A tyrosine on a strand of the target sits where a helix, a loop and a strand of the binder meet. The target is glutamyl-tRNA amidotransferase from Burkholderiaceae, and the binder is a 68-residue minibinder. All structures and binding outcomes here are computed predictions, not measurements.

Target sequence: MTTIQARVKRKQMRRDMQPQAHIHDSYRPRGRNAGASRCPDCGAIYDGGRWTWRVSAEQMHQLQCPACKRIHEQAPAGEITFDGDYLLDRKDEVLALLHHQADGESKEHPLERIMDIQQNPEHIVVQTTGPHLVRRLGAAMLHAHQGTLEISYRDNEGLLRAHWARSSVK

Starting design: GGYEELEKDDPKLLRIIVDLMDRYADAADKIPGKHPITITIHNGDSTYIVDIEYDSNTGEFDVKVTEQ

This is the structural model for those sequences.
């Protein structure tokens, strides 16, 4: 049984986890092969290795983004389930939190979106096009509503699963 | 630190933990004080209990990862 303990500054943690690539410059190659692409379904633009919501009237090659492809194929990259009788009288508040967080994530990261929400009184299942949104939703629920969070992954799966739970106490 | 050992042994686990900690800190920074959470992470047959305490006044995490 192995235990690891650490005290870490948030600034240091962010710096340690960022790529240290020395991106050289070269800036902009010329020619058609360096052009940007636009997703015909959602309008996100792929340029410089990144998808963004930048606005452009330029004619571009069309390329379906990974998020729209997953939506079309009904193939989520993430799934988070919220369970418990704690939800019985807080469902609307929780759903509003989830939508608010997803909108914020998608604004900065076009490939991270909610695909589907299924619900009943004590149970909400959210499927997403990216795994980062699952972690964001889980963290937001832990902060706002405490409870427990479990995360599952396997090396050979393209799907990150999370499960949040909280019971009401009488 | 201790999480350099995790990076060597299971870099995907470390990535999940760090991303979660950062996302949690974004929310917790709105309220002064200490913010404890416990997260369970499963990787196949392995189970990890991750105890995190974030102090929004200092910007520090105390993290304990226990493999079961």
């Amino acid at each position: 049984m192995t235990t690891i303990q650490a005290r870490v500054k948030r600034k240091q943690m962010r710096r340690d986890m960022q790529p240290q690539a020395h991106i050289h410059d070269s800036y902009r190659p010329r020619g058609r092969n360096a052009g940007a692409s636009r997703c015909p379904d959602c309008g996100a633009i792929y340029d410089g290795g990144r998808w963004t919501w930048r606005v452009s009237a330029e004619q571009m090659h069309q390329l379906q983004c990974p998020a729209c492809k997953r939506i079309h194929e009904q193939a989520p990259a993430g799934e988070i389930t919220f369970d418990g009788d704690y939800l019985l009288d807080r469902k609307d508040e929780v759903l509003a939190l989830l939508h608010h967080q997803a909108d914020g994530e998608s604004k900065e990261h076009p490939l991270e979106r909610i695909m589907d929400i299924q619900q009943n009184p004590e149970h909400i299942v959210v499927q997403t096009t990216g795994p980062h949104l699952v972690r964001r939703l889980g963290a937001a629920m832990l902060h706002a509503h405490q409870g427990t969070l479990e995360i599952s992954y396997r090396d050979n799966e393209g799907l990150l699963r999370a499960h949040w739970a909280r019971s009401s106490v009488k | 630190g201790g999480y350099e050992e995790l990076e060597k042994d299971d870099p995907k686990l470390l990535r999940i933990i760090v991303d979660l900690m950062d996302r949690y800190a974004d929310a917790a920074d709105k309220i002064p004080g200490k913010h404890p959470i416990t997260i369970t992470i499963h990787n196949g047959d392995s189970t990890y209990i991750v105890d995190i305490e974030y102090d929004s006044n200092t910007g520090e995490f105390d993290v304990k990862v226990t493999e079961q």

That tyrosine is target Tyr153. The binder's first strand pairs with target Leu149 through Tyr153, and its third strand with target Thr2 through Arg10. Its second helix lies against target helices bearing Arg10, Met13, Arg135 and Arg136. Every change below is made in the binder, on the working design: the best so far, initially the starting design.

## Position 13

What comes of changing leucine 13 to phenylalanine? Predicted affinity is about the same, so leucine stays. In the second helix, Leu13 hydrogen-bonds through its backbone to target Tyr153. Phenylalanine only grazes that tyrosine, while binder Asp10 gains contact with it, perhaps compensating.

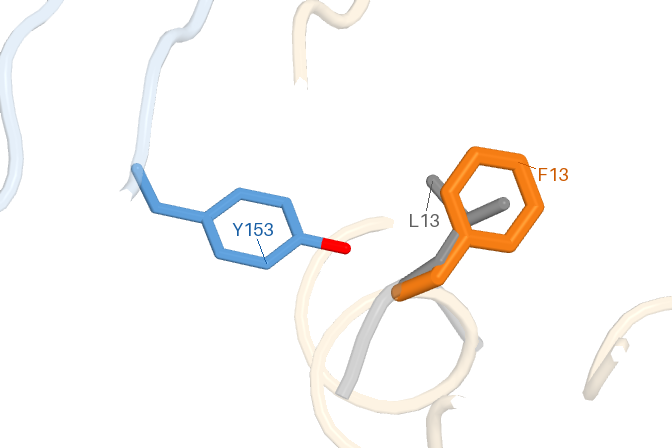
Leucine 13 to phenylalanine beside target Tyr153, with the old side chain gray, the new one orange and the target blue. Only one of the repeated predictions is pictured each time, with dashes for its possible hydrogen bonds; the text counts only contacts that most of the models share.

## Positions 40 and 66

Do threonine 40 to leucine and threonine 66 to asparagine alter predicted binding? Hardly, and neither is kept. Position 40 retains its backbone hydrogen bonds to target Leu149 and Ile151, which need no particular side chain. Position 66 trades contact with target Met1 for a hydrogen bond to target Thr3.

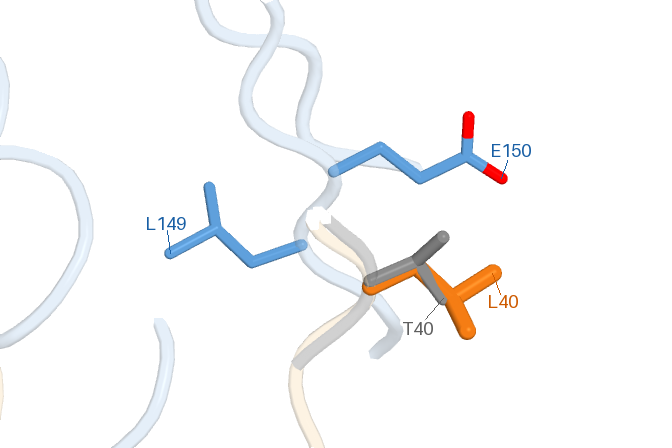
Threonine 40 to leucine, with target Leu149 and Glu150.

## Position 31

Does trimming isoleucine 31 to valine matter? The variant is level by the score and is set aside. Either loop residue merely brushes target His143, so the missing methyl group probably has little to do at the interface.

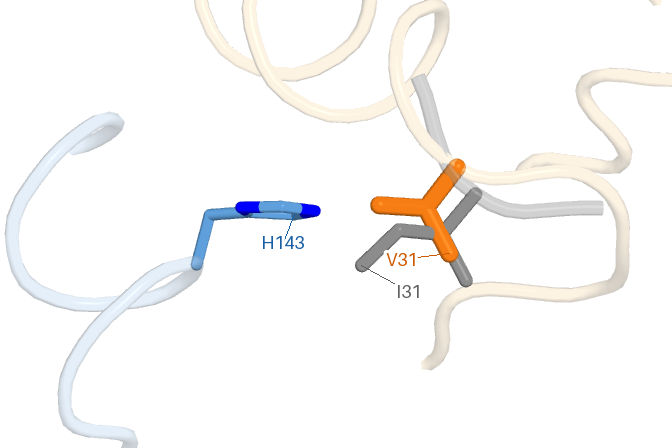
Isoleucine 31 to valine, near target His143.

## Position 23

How does arginine 23 to serine fare? Predicted affinity is higher, and this becomes the working design. On the second helix, Arg23 forms a salt bridge with target Glu105 but also lies against the positively charged target Arg136. Serine gives up the bridge and still touches Arg136, suggesting that relief from repulsion outweighs the loss. Binder Lys12 also gains a hydrogen bond to the backbone of target Arg154.

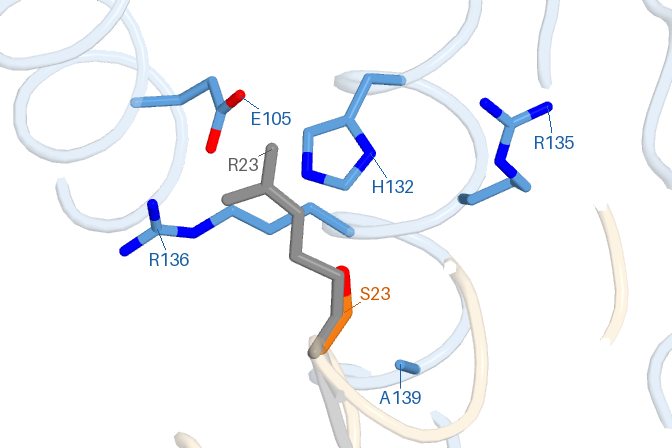
Arginine 23 to serine, among target Glu105, His132, Arg135 and Arg136.

## Positions 27 and 39

What follows from alanine 27 to leucine with isoleucine 39 to tryptophan? The variant is predicted to bind far worse and is dropped. On the helix, Leu27 adds target Ala139 and Ala140 to alanine's contact with target His143. On the first strand, Trp39 keeps target Leu149 but loses target Leu142. The added bulk may crowd the target helix, though neither change can be blamed alone.

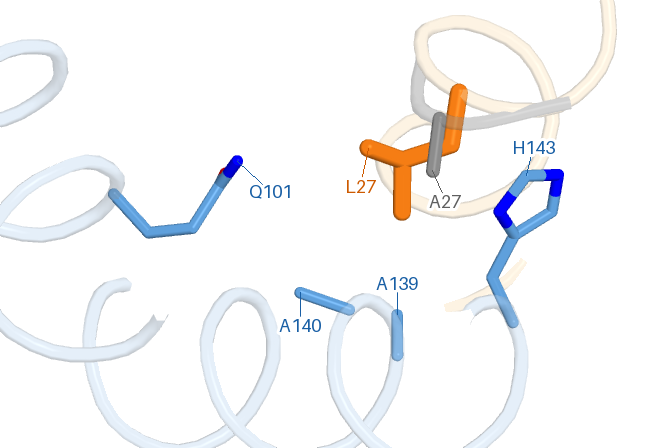
Alanine 27 to leucine, with target Ala139, Ala140 and His143.

## Positions 15 and 30

What about arginine 15 to glutamate plus lysine 30 to proline? Predicted affinity scarcely moves, and the working design stands. Position 15 loses its packing against target Met17 and only skims target Arg135. Position 30 has no lasting target contact either way, and its place at the helix's end may explain why proline is tolerated.

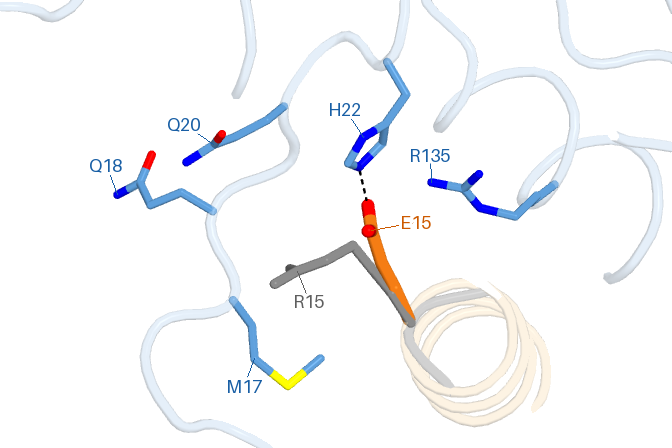
Arginine 15 to glutamate, with target Met17 and Arg135.

## Positions 24 and 61

How does the design respond to tyrosine 24 to threonine and phenylalanine 61 to valine? It is predicted to bind about as well, and neither change is retained. Position 24 stops packing against target Ala139 and His143. Position 61 loses target Arg10 and Met13 but keeps its backbone bond to target Val8. The contacts do not explain why these losses cost so little.

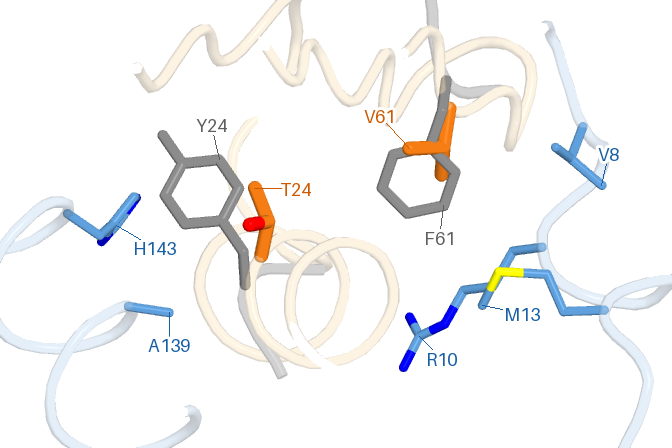
Phenylalanine 61 to valine and tyrosine 24 to threonine, with target Val8, Arg10, Met13, Ala139 and His143.

## Position 43

Does asparagine 43 to phenylalanine shift the prediction? It ties with the working design, which stays. Both side chains rest on target Tyr153 from the end of the first strand. Salt bridges appear from binder Lys12 to target Asp155 and from binder Asp45 to target Arg154, but lost hydrogen bonds nearby may offset them.

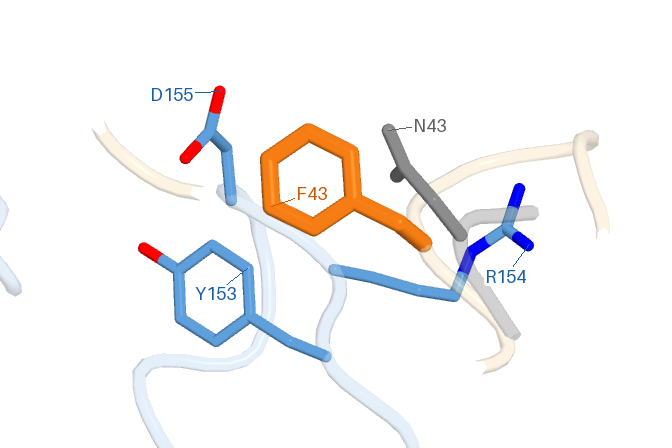
Asparagine 43 to phenylalanine, with target Tyr153, Arg154 and Asp155.

## Position 44

And glycine 44 to asparagine, in the adjoining loop? Predicted affinity is essentially unchanged, so the variant is not adopted. Where glycine makes only glancing contact, asparagine hydrogen-bonds to target Tyr153 and Asp155. Binder Lys12 loses its bond to target Arg154, possibly cancelling the gain.

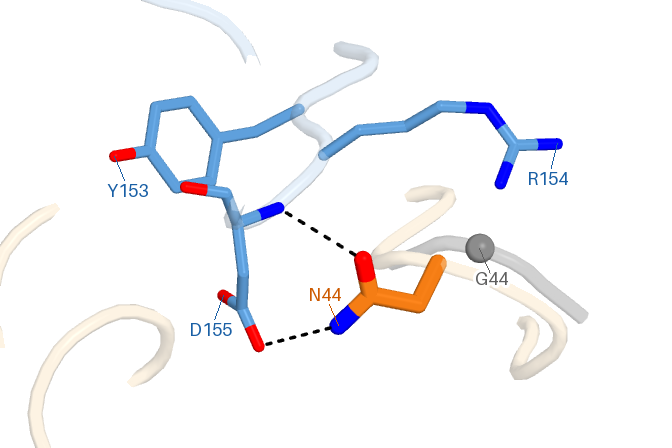
Glycine 44 to asparagine, with target Tyr153, Arg154 and Asp155.

## Positions 66 and 67

What do threonine 66 to isoleucine and glutamate 67 to aspartate do? They leave the design comparable by the score and are not carried forward. At this end of the third strand, position 66 still touches target Met1, and position 67 still pairs with the backbone of target Thr2.

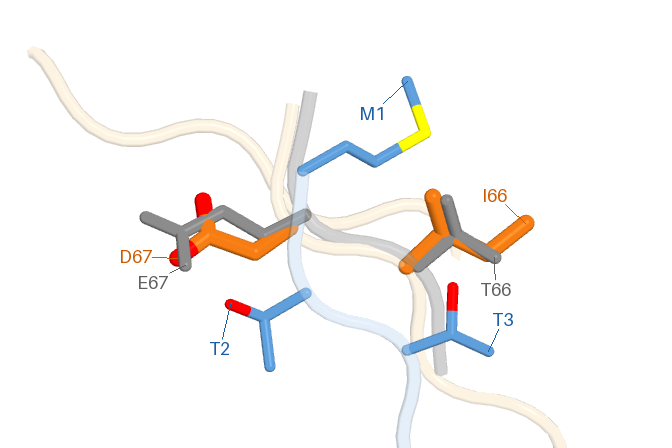
Threonine 66 to isoleucine and glutamate 67 to aspartate, with target Met1, Thr2 and Thr3.

## Position 16

Where does isoleucine 16 to tyrosine lead? Predicted affinity is far lower, and isoleucine stays. From the second helix, Ile16 nestles among target Arg135, Ile151 and Tyr153. Tyrosine keeps only the last of these, and binder Asp10 and Lys12 lose their hold on it. The long, polar-tipped ring probably fits this space poorly and displaces its neighbors.

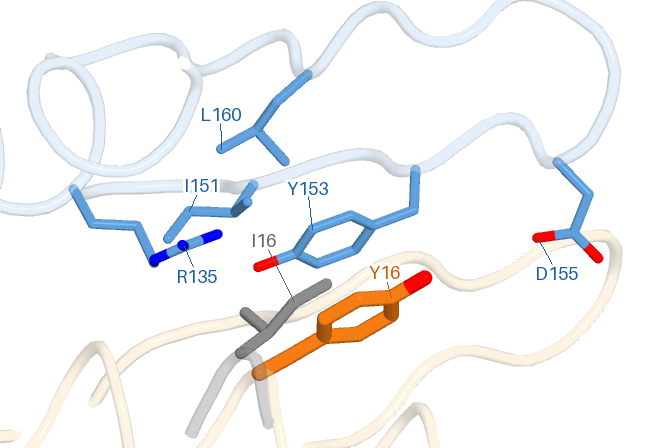
Isoleucine 16 to tyrosine, among target Arg135, Ile151, Tyr153 and Leu160.

## Positions 16 and 43

How do isoleucine 16 to valine and asparagine 43 to aspartate do together? The variant is inferior by the score and is discarded. Val16 keeps target Ile151 and Tyr153 but no longer reaches target Arg135. Asp43 gains a hydrogen bond to Tyr153 as binder Asp10 loses its own. Valine may underfill the space, but its effect cannot be separated from that of the new charge.

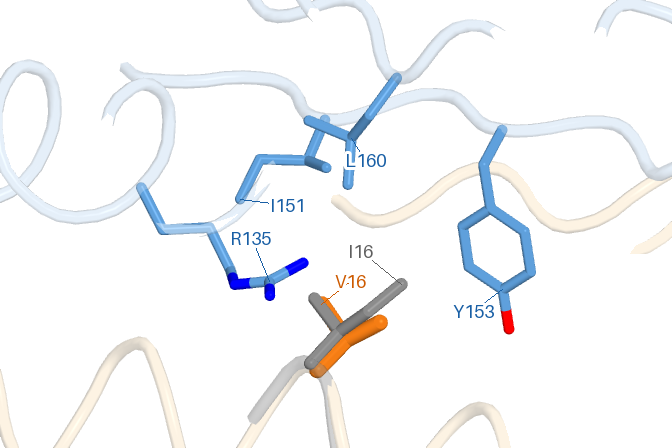
Isoleucine 16 to valine, among target Arg135, Ile151, Tyr153 and Leu160.

## Position 62

Does aspartate 62 to leucine make a difference? Predicted binding is much the same, and aspartate remains. On the third strand, leucine replaces a salt bridge to target Arg7 with packing. Binder Glu60 takes up a bridge to that arginine, which may cover the loss.

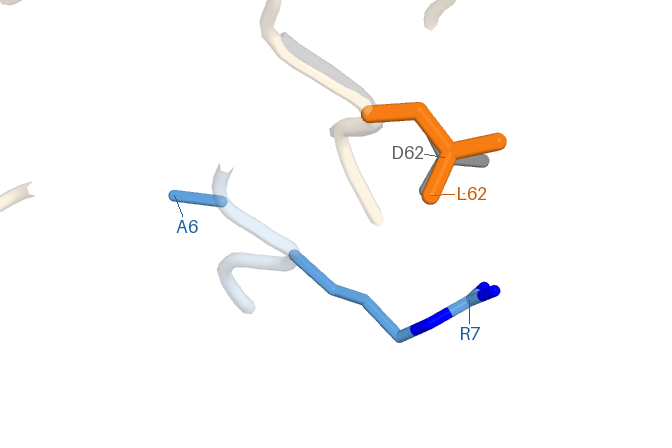
Aspartate 62 to leucine, with target Ala6 and Arg7.

## Positions 12 and 54

What results from lysine 12 to isoleucine with tyrosine 54 to glutamine? This variant is predicted to bind worse and is left behind. Lys12 lies along target Tyr153 and hydrogen-bonds to the backbone of target Arg154, whereas isoleucine makes no persistent contact. Position 54 loses just a faint touch on target Arg10. Losing lysine thus seems the likelier cause, though it is not tested alone.

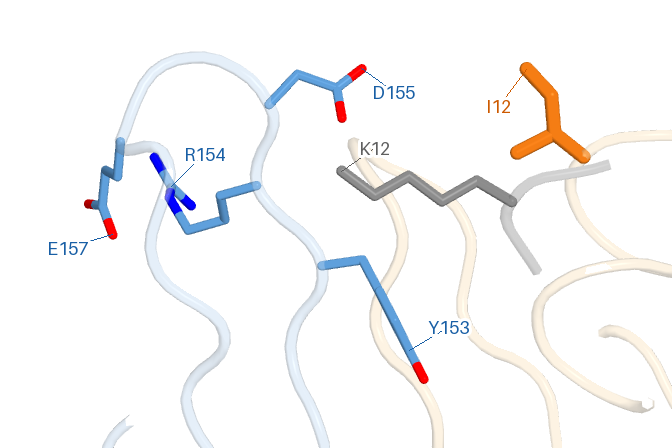
Lysine 12 to isoleucine, with target Tyr153, Arg154 and Asp155.

## Positions 43 and 44

What if asparagine 43 to phenylalanine and glycine 44 to asparagine are combined? The pair is superior by the score, and both join Ser23 in the working design. Phe43 keeps the packing against target Tyr153, while Asn44 hydrogen-bonds to target Tyr153, Arg154 and Asp155, as glycine does not. The salt bridges from binder Lys12 and Asp45 seen with Phe43 alone also return.

Neither change helps by itself. Each costs binder Lys12 its bond to target Arg154, so the pair may collect both sets of gains while paying that price only once.

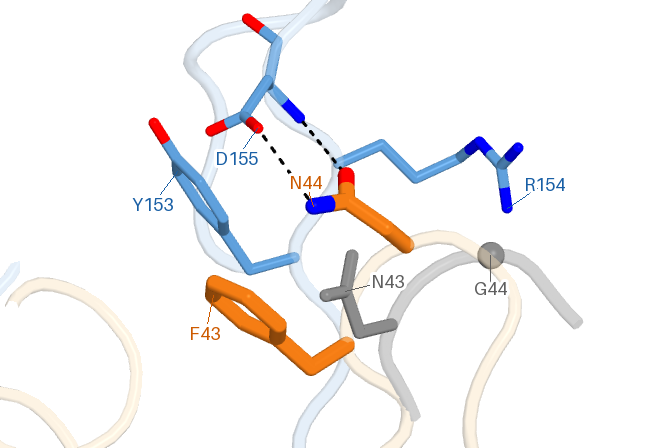
Glycine 44 to asparagine and asparagine 43 to phenylalanine, with target Tyr153, Arg154 and Asp155.

## Position 3

How does tyrosine 3 to glutamine compare? Predicted affinity holds about steady, and tyrosine is retained. In the first helix, Tyr3 leans on target Val8, while glutamine only brushes target Gln5 and Ala6. That packing appears to contribute little in this design.

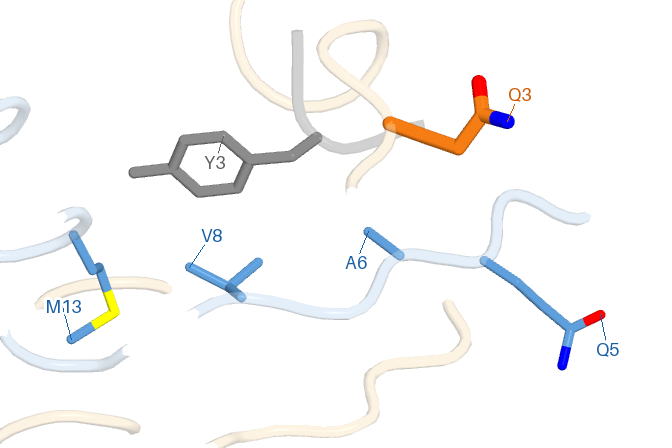
Tyrosine 3 to glutamine, with target Gln5, Ala6 and Val8.

## Position 9

What is the effect of aspartate 9 to leucine? The variant is predicted to bind better and becomes the working design. Asp9, in the loop between the helices, has no stable target partner, but leucine packs against target Ile4. Binder Gly1 also gains a backbone bond to target Arg7, and binder Tyr3 reaches target Met13 and Asp16. Covering a hydrophobic side chain may help seat the whole first helix.

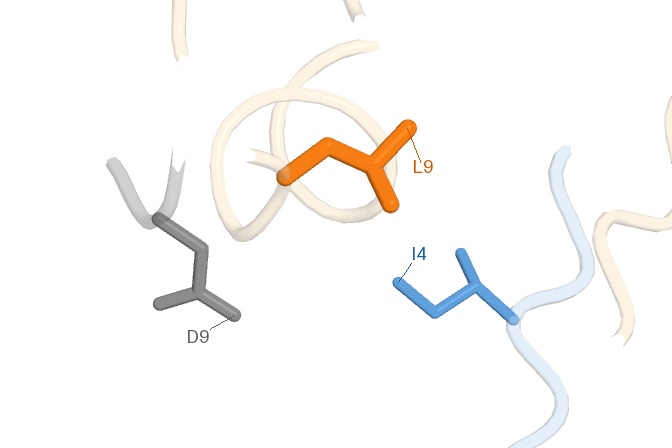
Aspartate 9 to leucine, beside target Ile4.

## Position 66

Does threonine 66 to leucine move predicted affinity? Not appreciably, so threonine stays. Leucine turns light contact with the target's first residues into packing against target Met1, but a chain end is often mobile and may offer little reward.

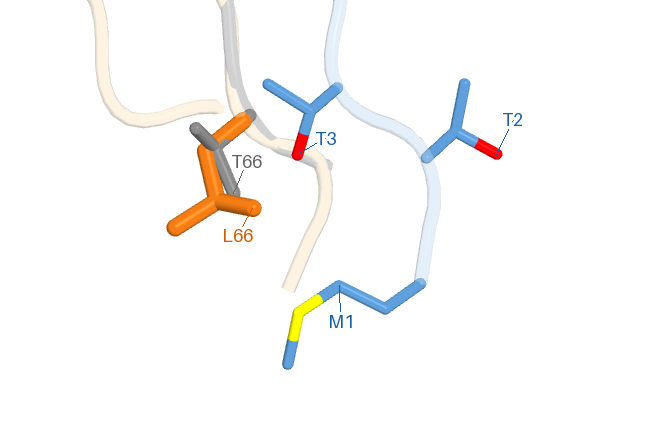
Threonine 66 to leucine, with target Met1, Thr2 and Thr3.

## What the target asks of a binder

The best design overall carries arginine 23 to serine, asparagine 43 to phenylalanine, glycine 44 to asparagine and aspartate 9 to leucine. It is predicted to bind far better than the starting design, and its interface is modelled with confidence.

Final design: GGYEELEKLDPKLLRIIVDLMDSYADAADKIPGKHPITITIHFNDSTYIVDIEYDSNTGEFDVKVTEQ

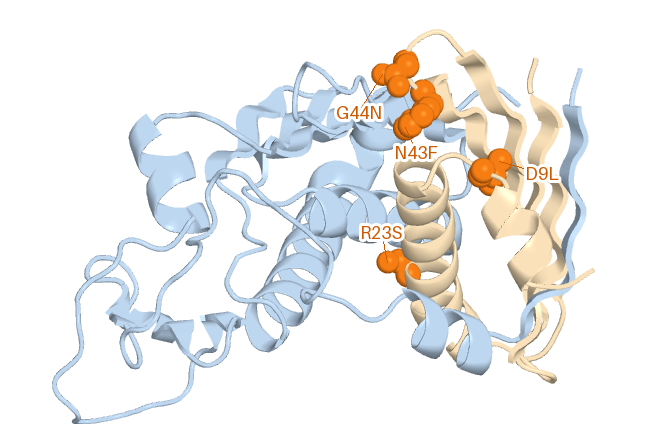
The whole final complex, with the target pale blue, the binder pale orange and side chains that differ from the start as orange spheres.

The predictions favor a binder that pairs backbones with both target strands, through positions 40 to 44 and 59 to 67. The side chains tried at 40, 61, 62, 66 and 67 make little difference. Along the second helix, binder Asp19 meets target Arg135, and binder Asp22, Asp26 and Asp29 meet target Arg10, though no variant tests these acids.

Around target Tyr153, the predictions favor a medium-sized hydrophobic isoleucine at binder position 16, probably lysine at 12, and aromatic phenylalanine at 43 together with hydrogen-bonding asparagine at 44. Elsewhere they prefer hydrophobic leucine at 9, against target Ile4, and small, neutral serine at 23, beside target Arg136. They argue against arginine at 23, tyrosine at 16, valine at 16 combined with aspartate at 43, isoleucine at 12 combined with glutamine at 54, and added bulk at 27 and 39 together.